A minibinder against phosphoglycerate mutase

The starting design was a 64-residue minibinder that had no reliable placement on its target, the 2,3-diphosphoglycerate-dependent phosphoglycerate mutase of Gammaproteobacteria. Every structure and binding outcome described here was computed, and none was measured.

Target sequence: MPALIRRPFVFLRHGQSTRNLERRIGGQHDVALTPQGEDEAKRAGELLGDIDWSLAVSSPLQRAYRTAELALGRAPDRIVDGLMERHWGDLEGQPIPETIPYTSTPPGGESWQTFVERIATTLNALLDEAETPLIVGHSGLVRAVRGLTHGSPAGPRSANAIPLWIAPEGTENWVIRPFEPTDRLSACR

Starting binder sequence: MSVYVEDFNEEEFEKLVEFLKEKGLVVEAPFKSFKSYLLEEFGNKELSEKELRDALKEFNKPDI

In silico complex, binder last:
């Protein structure tokens, strides 16, 4: 499993989807944003500010792509298949359980190891290509990044459409936190 | 019982995890990750056992 390249990026989870509203597993089902999700995406654009991104990319799933469009005020530069949410297999469309171990394999879906390897490979290609890219995708990516950087997927849930600054901290650590206005200077390059 | 977040230790964490597992909850959190979360969320606040349990439940919830 490749280590994550130690370069910063901005991550944006899509706005509220219909599956989020229903409290059901979306996975790779191509569900739409709700009206609230569209408003959240526009607000994400306000939080990010007027940045000339060197690279802005999105998952191919419509909830992510539409979030990117609304936040940017334009189409993302590229659609990147490797950014798709974890394939949850037979669990897609089912109610979100009170607890579920991320490290277990859903029947017909991606194992945790396969998913983390896909995300790491995808992120490393993007981080090798661009300084401080904007990456629009799904909550599973944040879990995979925590697995790679903190040794476990465990952590606070990712809010819909709140941009995250994800960056190296010191020689061995990473920070995952909300994007702040001072981060705009780093992202403009 | 209560504890300041900075004083929260691994032995106390293990007891908390065992309590939740006895209630049928799957807990995958490493101590260091949970302690970092507590410091970010609460600072060095004094938290009760109930507040710690609620925080660990929230920390461990899926966001699928």
């Amino acid at each position: 499993m490749p280590a994550l390249i130690r370069r910063p990026f901005v991550f944006l989870r899509h706005g509220q989807s219909t599956r989020n509203l229903e409290r059901r597993i979306g996975g790779q089902h191509d569900v739409a944003l709700t009206p609230q999700g569209e408003d959240e995406a526009k607000r994400a654009g306000e939080l990010l500010g007027d940045i000339d991104w060197s690279l802005a990319v999105s998952s191919p799933l419509q909830r992510a792509y539409r979030t990117a469009e609304l936040a940017l005020g334009r189409a993302p530069d590229r659609i990147v298949d490797g950014l798709m949410e974890r394939h949850w297999g037979d669990l897609e469309g089912q109610p979100i359980p009170e607890t579920i171990p991320y490290t277990s394999t859903p029947p017909g879906g991606e194992s945790w190891q396969t998913f983390v390897e896909r995300i790491a490979t995808t992120l490393n290609a993007l981080l090798d290509e661009a300084e401080t890219p904007l990456i629009v995708g799904h909550s599973g990516l944040v879990r995979a990044v925590r697995g790679l950087t903190h040794g476990s997927p465990a952590g606070p849930r990712s809010a819909n459409a709140i941009p995250l600054w994800i960056a190296p901290e010191g020689t061995e650590n990473w920070v995952i936190r909300p994007f702040e206005p001072t981060d705009r200077l780093s992202a403009c390059r | 019982m209560s504890v300041y977040v900075e004083d929260f230790n691994e032995e106390e964490f293990e007891k908390l995890v065992e309590f939740l597992k006895e209630k049928g909850l799957v807990v995958e959190a490493p101590f260091k990750s949970f302690k970092s979360y507590l410091l970010e969320e609460f600072g060095n606040k004094e938290l009760s056992e109930k507040e710690l349990r609620d925080a660990l439940k929230e920390f461990n919830k899926p966001d699928i």

All mutations were made in the binder. Each variant was built on and compared with the reference, the best design up to that point.

The first variant, D63G, removed an acidic side chain next to the binder's C-terminus, where no contacts could yet be assigned. Predicted binding suffered. The variant had no dependable pose either, so there were no contacts to explain the decline.

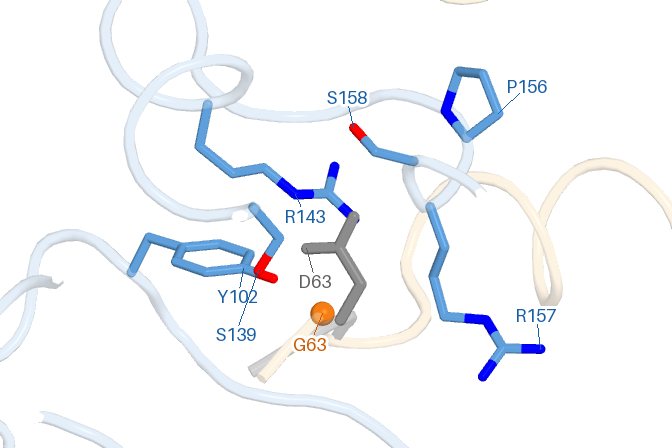
D63G near target Y102, S139, R143 and R157, with the old side chain in gray, the new one in orange and target residues in blue. These views use one predicted model apiece and draw its polar contacts as dashes; the discussion ignores those that don't recur across predictions.

E28K+P62A reversed a charge in one binder loop and replaced a proline in the tail, neither with known partners. Following these mutations, the modelled complex was less stable. The binder remained unplaced, and the effects of the two changes could not be separated.

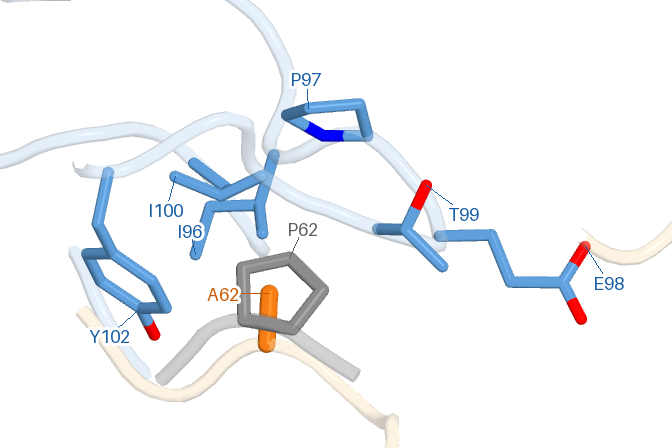
The P62A site with target I96 to I100 and Y102.

P62A+I64V combined the same proline replacement with a smaller terminal side chain, again at positions without assigned contacts. The predicted interface was plausibly more stable, and this variant became the reference. The binder now had a defined pose. A62 formed a backbone-to-backbone hydrogen bond with target E98 and lay against target T99 and I100, while V64 nestled among target I25, W88, I96, I100 and Y102. Alanine has the backbone NH that proline lacks, and valine may have fitted the hydrophobic patch more easily, but neither mutation was tested alone.

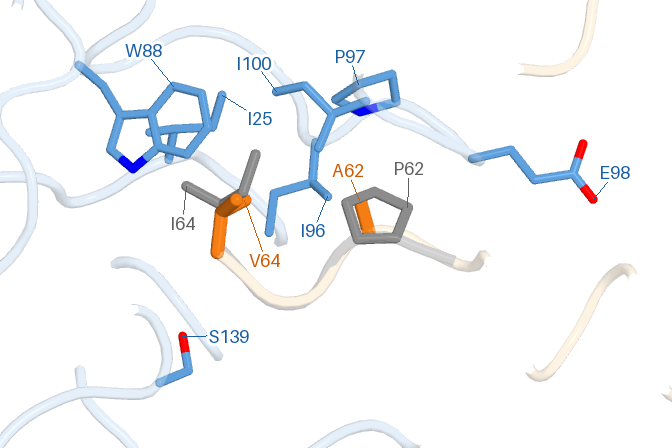
P62A+I64V with target I25, W88, I96, E98 and I100.

E28M replaced a well-connected glutamate. In the reference, binder E28 rested on target P101 and hydrogen-bonded to the backbone of target Y102 and T103 and to the T103 side chain, while its own backbone bonded to target S152. Predicted binding suffered greatly, and the pose became uncertain. Methionine has a similar reach but no oxygens, so it probably could not sustain the side-chain bonds.

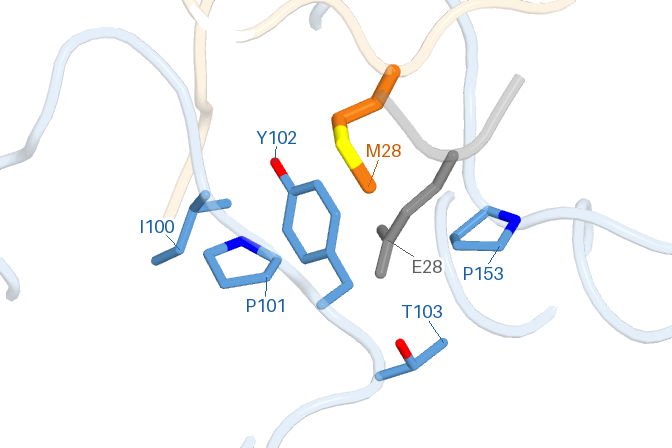
E28M with target I100 to T103 and P153.

A29K+K61Q altered binder A29, which only grazed target S152 and A154, and binder K61, which lay along the like-charged target R157 and bonded through its backbone to target R143. Following the pair, the computed complex was much less stable, with no reliable pose. Removing a positive charge beside an arginine might look helpful, but any such effect could not be distinguished from that of the lysine added at 29.

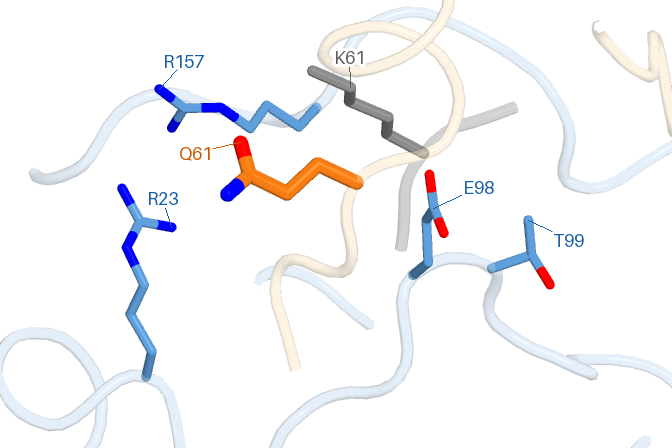
The K61Q site with target R23, E98, T99 and R157.

D63Y replaced an aspartate that formed salt bridges with target R13 and R143, hydrogen-bonded to the backbone of target S158 and lay against target R157. Its own backbone bonded to target Y102 and S139. The modelled interface was plausibly far less stable, and the binder lost its defined position. A large neutral ring was probably a poor substitute for a compact carboxylate between arginines.

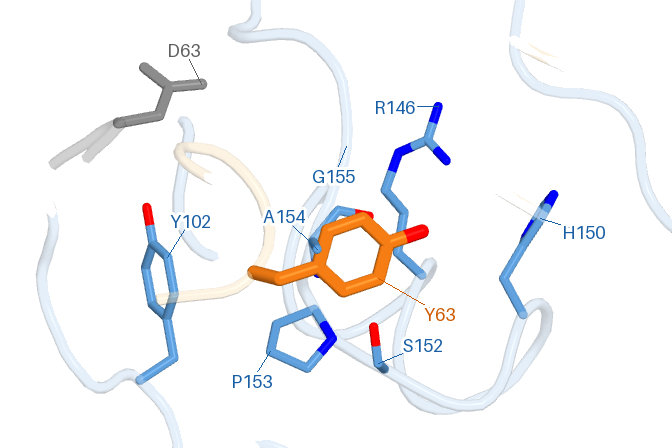
D63Y laid onto the reference pose, with target Y102, R146, H150 and S152 to G155.

E28K, this time alone, put a positive charge in place of the glutamate bonded to target Y102 and T103. Predicted binding fell sharply, and no trustworthy pose remained. Backbone NH groups need a hydrogen-bond acceptor, whereas lysine's side chain only donates. This may also explain why the earlier E28K+P62A fared poorly.

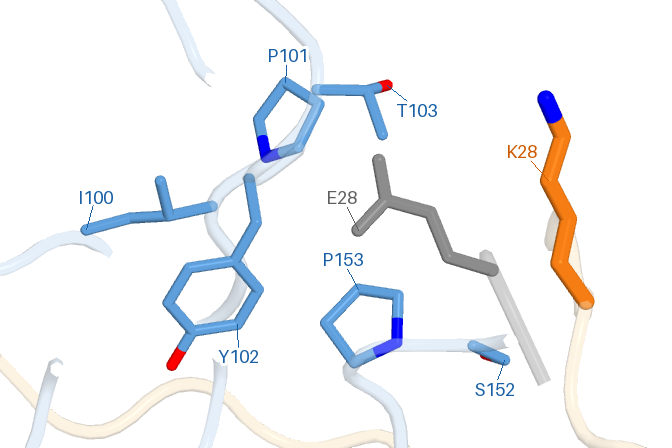
E28K with target I100 to T103, S152 and P153.

D63W put the largest side chain in place of the aspartate paired with target R13 and R143. Following the mutation, the predicted complex was much less stable and had no settled arrangement. As with tyrosine, either the lost charge or the added bulk could have been responsible.

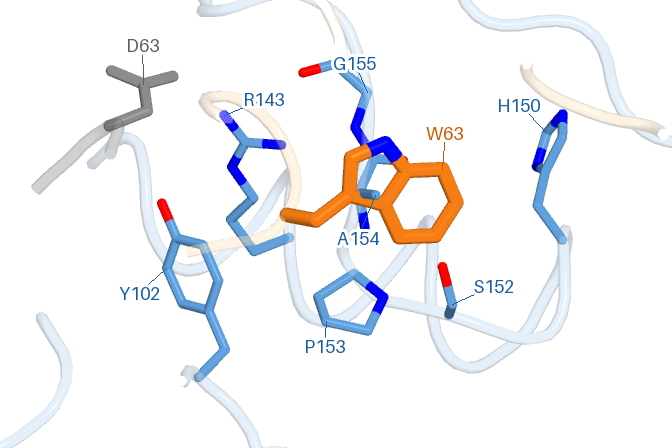
D63W laid onto the reference pose, with target Y102, R143, H150 and S152 to G155.

D63A trimmed the same salt-bridging aspartate to a methyl group. The computed interface was plausibly far less stable, again without a dependable pose. Since a small residue fared as poorly as the aromatic ones, the missing carboxylate was the likeliest common cause. That reading also fitted the earlier D63G.

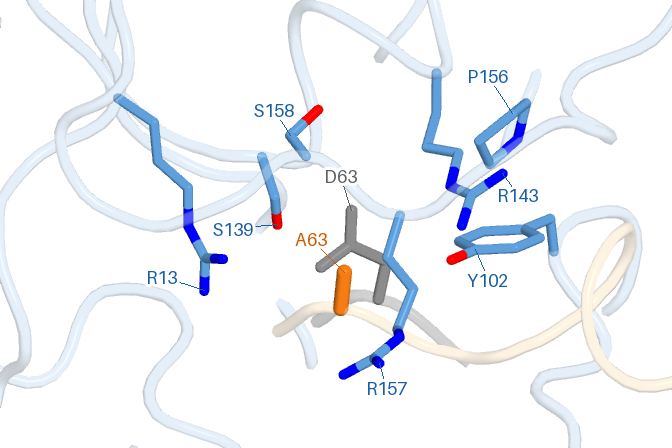
D63A with target R13, Y102, S139, R143 and P156 to S158.

E58K reversed the charge of a residue in the binder's third helix that formed a salt bridge with target R157. Predicted binding suffered. The binder kept a pose, but K58 made no lasting contact with the target, presumably because an attraction to the arginine had become a repulsion.

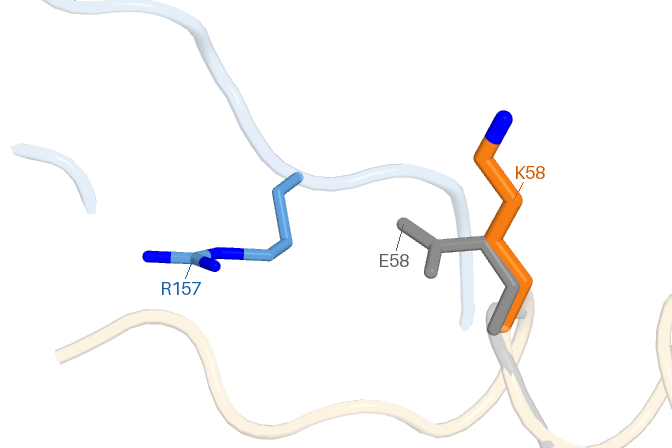
E58K with target R157.

E28S+A62P shortened the glutamate bonded to target Y102 and T103 and restored proline where A62 met target E98, T99 and I100. Following both changes, the modelled complex was much less stable, and its geometry was uncertain. Serine may have been too short to reach the glutamate's partners, and proline cannot donate a backbone hydrogen bond. Either change could have been enough.

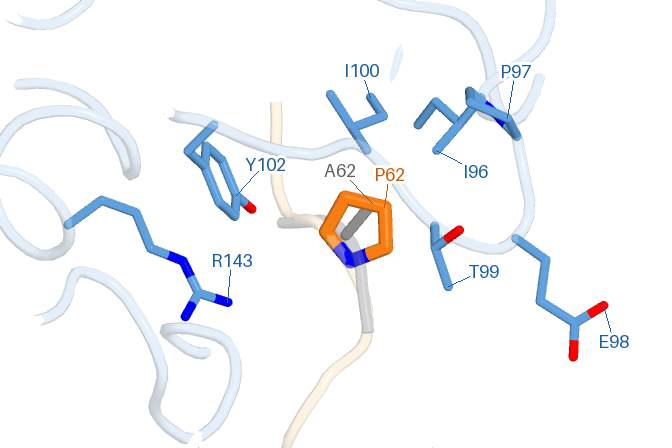
The A62P site with target I96 to I100, Y102 and R143.

A29M enlarged the alanine that brushed target S152 and A154. The predicted interface was plausibly less stable, and the binder could no longer be placed reliably. The alanine's slight contacts did not explain this, although a longer side chain may have disturbed the loop that carried binder E28.

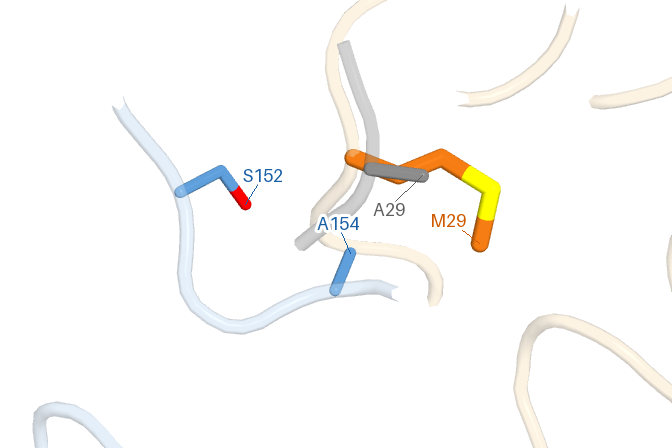
A29M with target S152 and A154.

A29Y placed an aromatic ring at the same lightly touching position beside target S152 and A154. Predicted binding suffered heavily, with no credible pose. Lysine (in a double mutant), methionine and tyrosine differ in chemistry but all exceed alanine in size, which suggested that this position had little room.

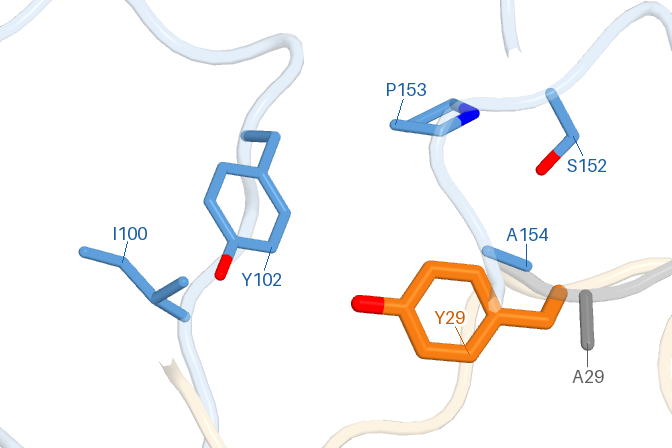
A29Y with target I100, Y102 and S152 to A154.

E28F exchanged the glutamate lying on target P101 and bonded to target Y102 and T103 for a nonpolar ring. Following this mutation, the computed complex was far less stable and lacked a defined pose. Aromatic rings often stack well on proline, but any such packing apparently could not replace the hydrogen bonds.

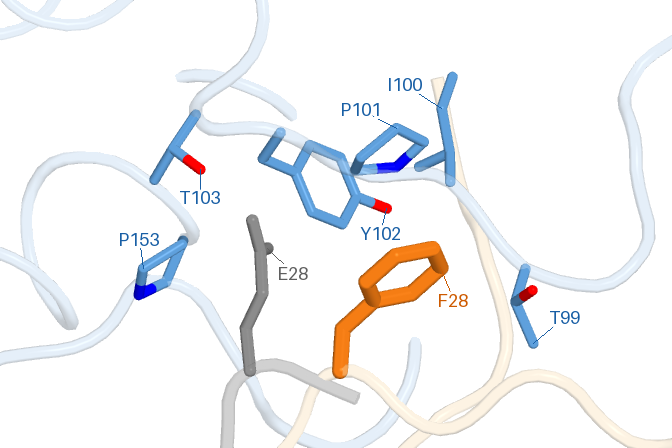
E28F with target T99 to T103 and P153.

P30T replaced a binder loop proline that rested against target S152. The modelled interface was plausibly much more stable, and the variant became the reference. T30 itself only skimmed target H150, G151 and S152. However, binder E28 gained packing against target Y102, T103 and P153, while binder K61 lost its backbone bond to target R143. The benefit was probably indirect, with a less constrained loop letting E28 settle more closely into its site.

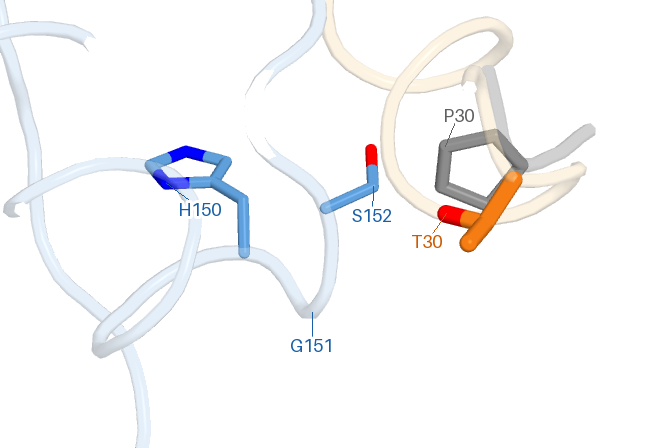
P30T with target H150, G151 and S152.

E28Q+K32M swapped that closely packed, hydrogen-bonded glutamate for its amide and changed a lysine in the binder's second helix that had only marginal contact with target N173. Predicted binding suffered greatly, and the pose was no longer reliable. Glutamine keeps the shape of glutamate but loses the charge and one acceptor oxygen. A need for the full carboxylate would fit every substitution at 28, though a contribution from K32M could not be excluded.

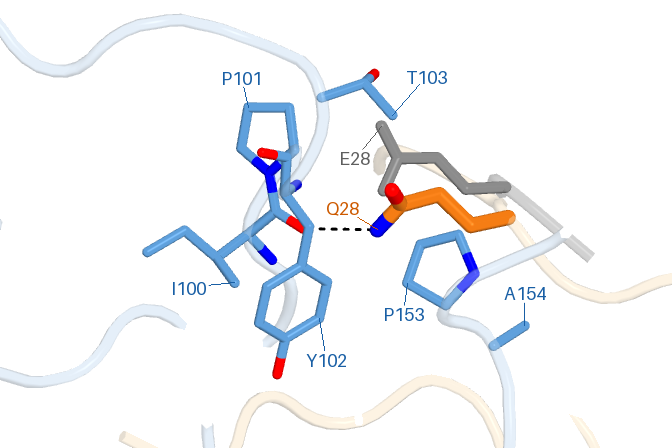
The E28Q site with target I100 to T103, P153 and A154.

N60V changed an asparagine at the end of the binder's third helix that lightly touched target E98, T99 and A154. Following the mutation, the predicted complex was more stable, and this variant became the reference. V60 packed against target T99. Elsewhere, binder E28 gained a backbone-to-backbone bond with target A154 and the backbone of binder T30 bonded to target S152, while binder V64 lost contact with target I25. Valine probably suited the threonine's methyl group better than an amide did, and the added backbone bonds may have helped too.

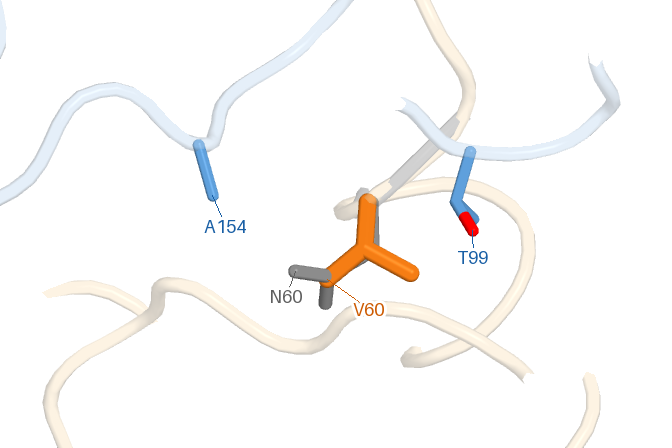
N60V with target T99 and A154.

E58Y substituted an aromatic residue for the glutamate paired with target R157. The computed interface was plausibly far less stable, and no dependable pose was found. Tyrosine can stack against arginine, but here it apparently did not make up for the salt bridge. Losing that bridge fitted E58K as well, although the contacts did not explain why tyrosine fared worse than lysine.

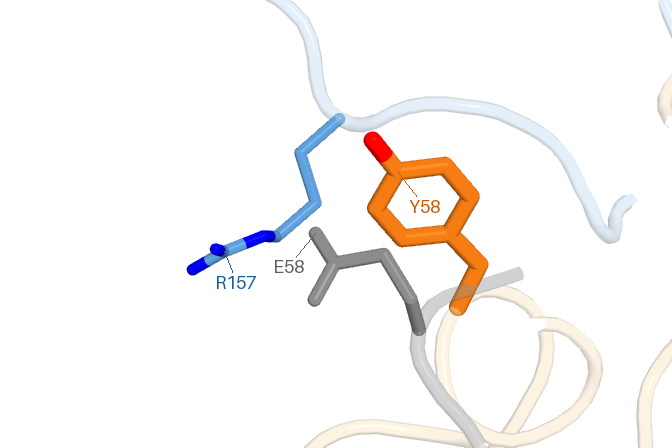
E58Y laid onto the reference pose, with target R157.

The best design overall carried P30T+N60V+P62A+I64V. It had a well-defined modelled interface and was predicted to bind far better than the starting design.

Final binder sequence: MSVYVEDFNEEEFEKLVEFLKEKGLVVEATFKSFKSYLLEEFGNKELSEKELRDALKEFVKADV

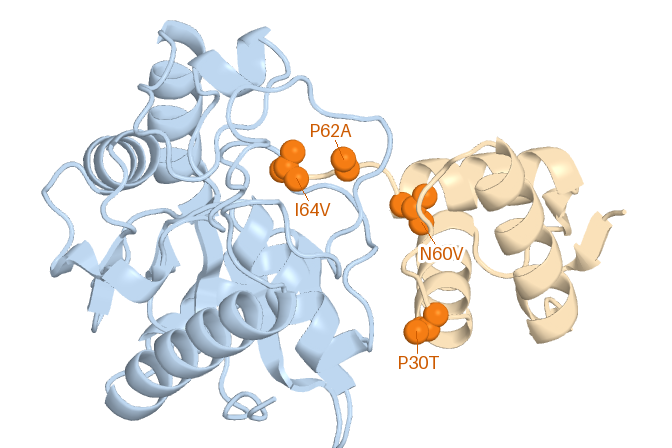
The whole final complex, with the target in pale blue, the binder in pale orange and the side chains that differ from the start as orange spheres.

The predictions favored three acidic binder residues: D63 between target R13 and R143, E28 hydrogen-bonded to target Y102 and T103, and E58 paired with target R157. Around these they favored alanine at 29, threonine rather than proline at 30, and valine at 60 against target T99. In the tail they favored A62 and V64, introduced as a pair, with A62 bonded to the backbone of target E98 and V64 among target W88, I96 and I100. Several binder residues that were never varied also contributed contacts: L25 and V26 along target E98 to P101, S33 on target H150, Y37 on target P156, and F59 on target A154 to P156. The changes to avoid, according to the predictions, were removing or reversing any of the three negative charges, adding bulk at 29, and returning proline to 30 or, less certainly, to 62.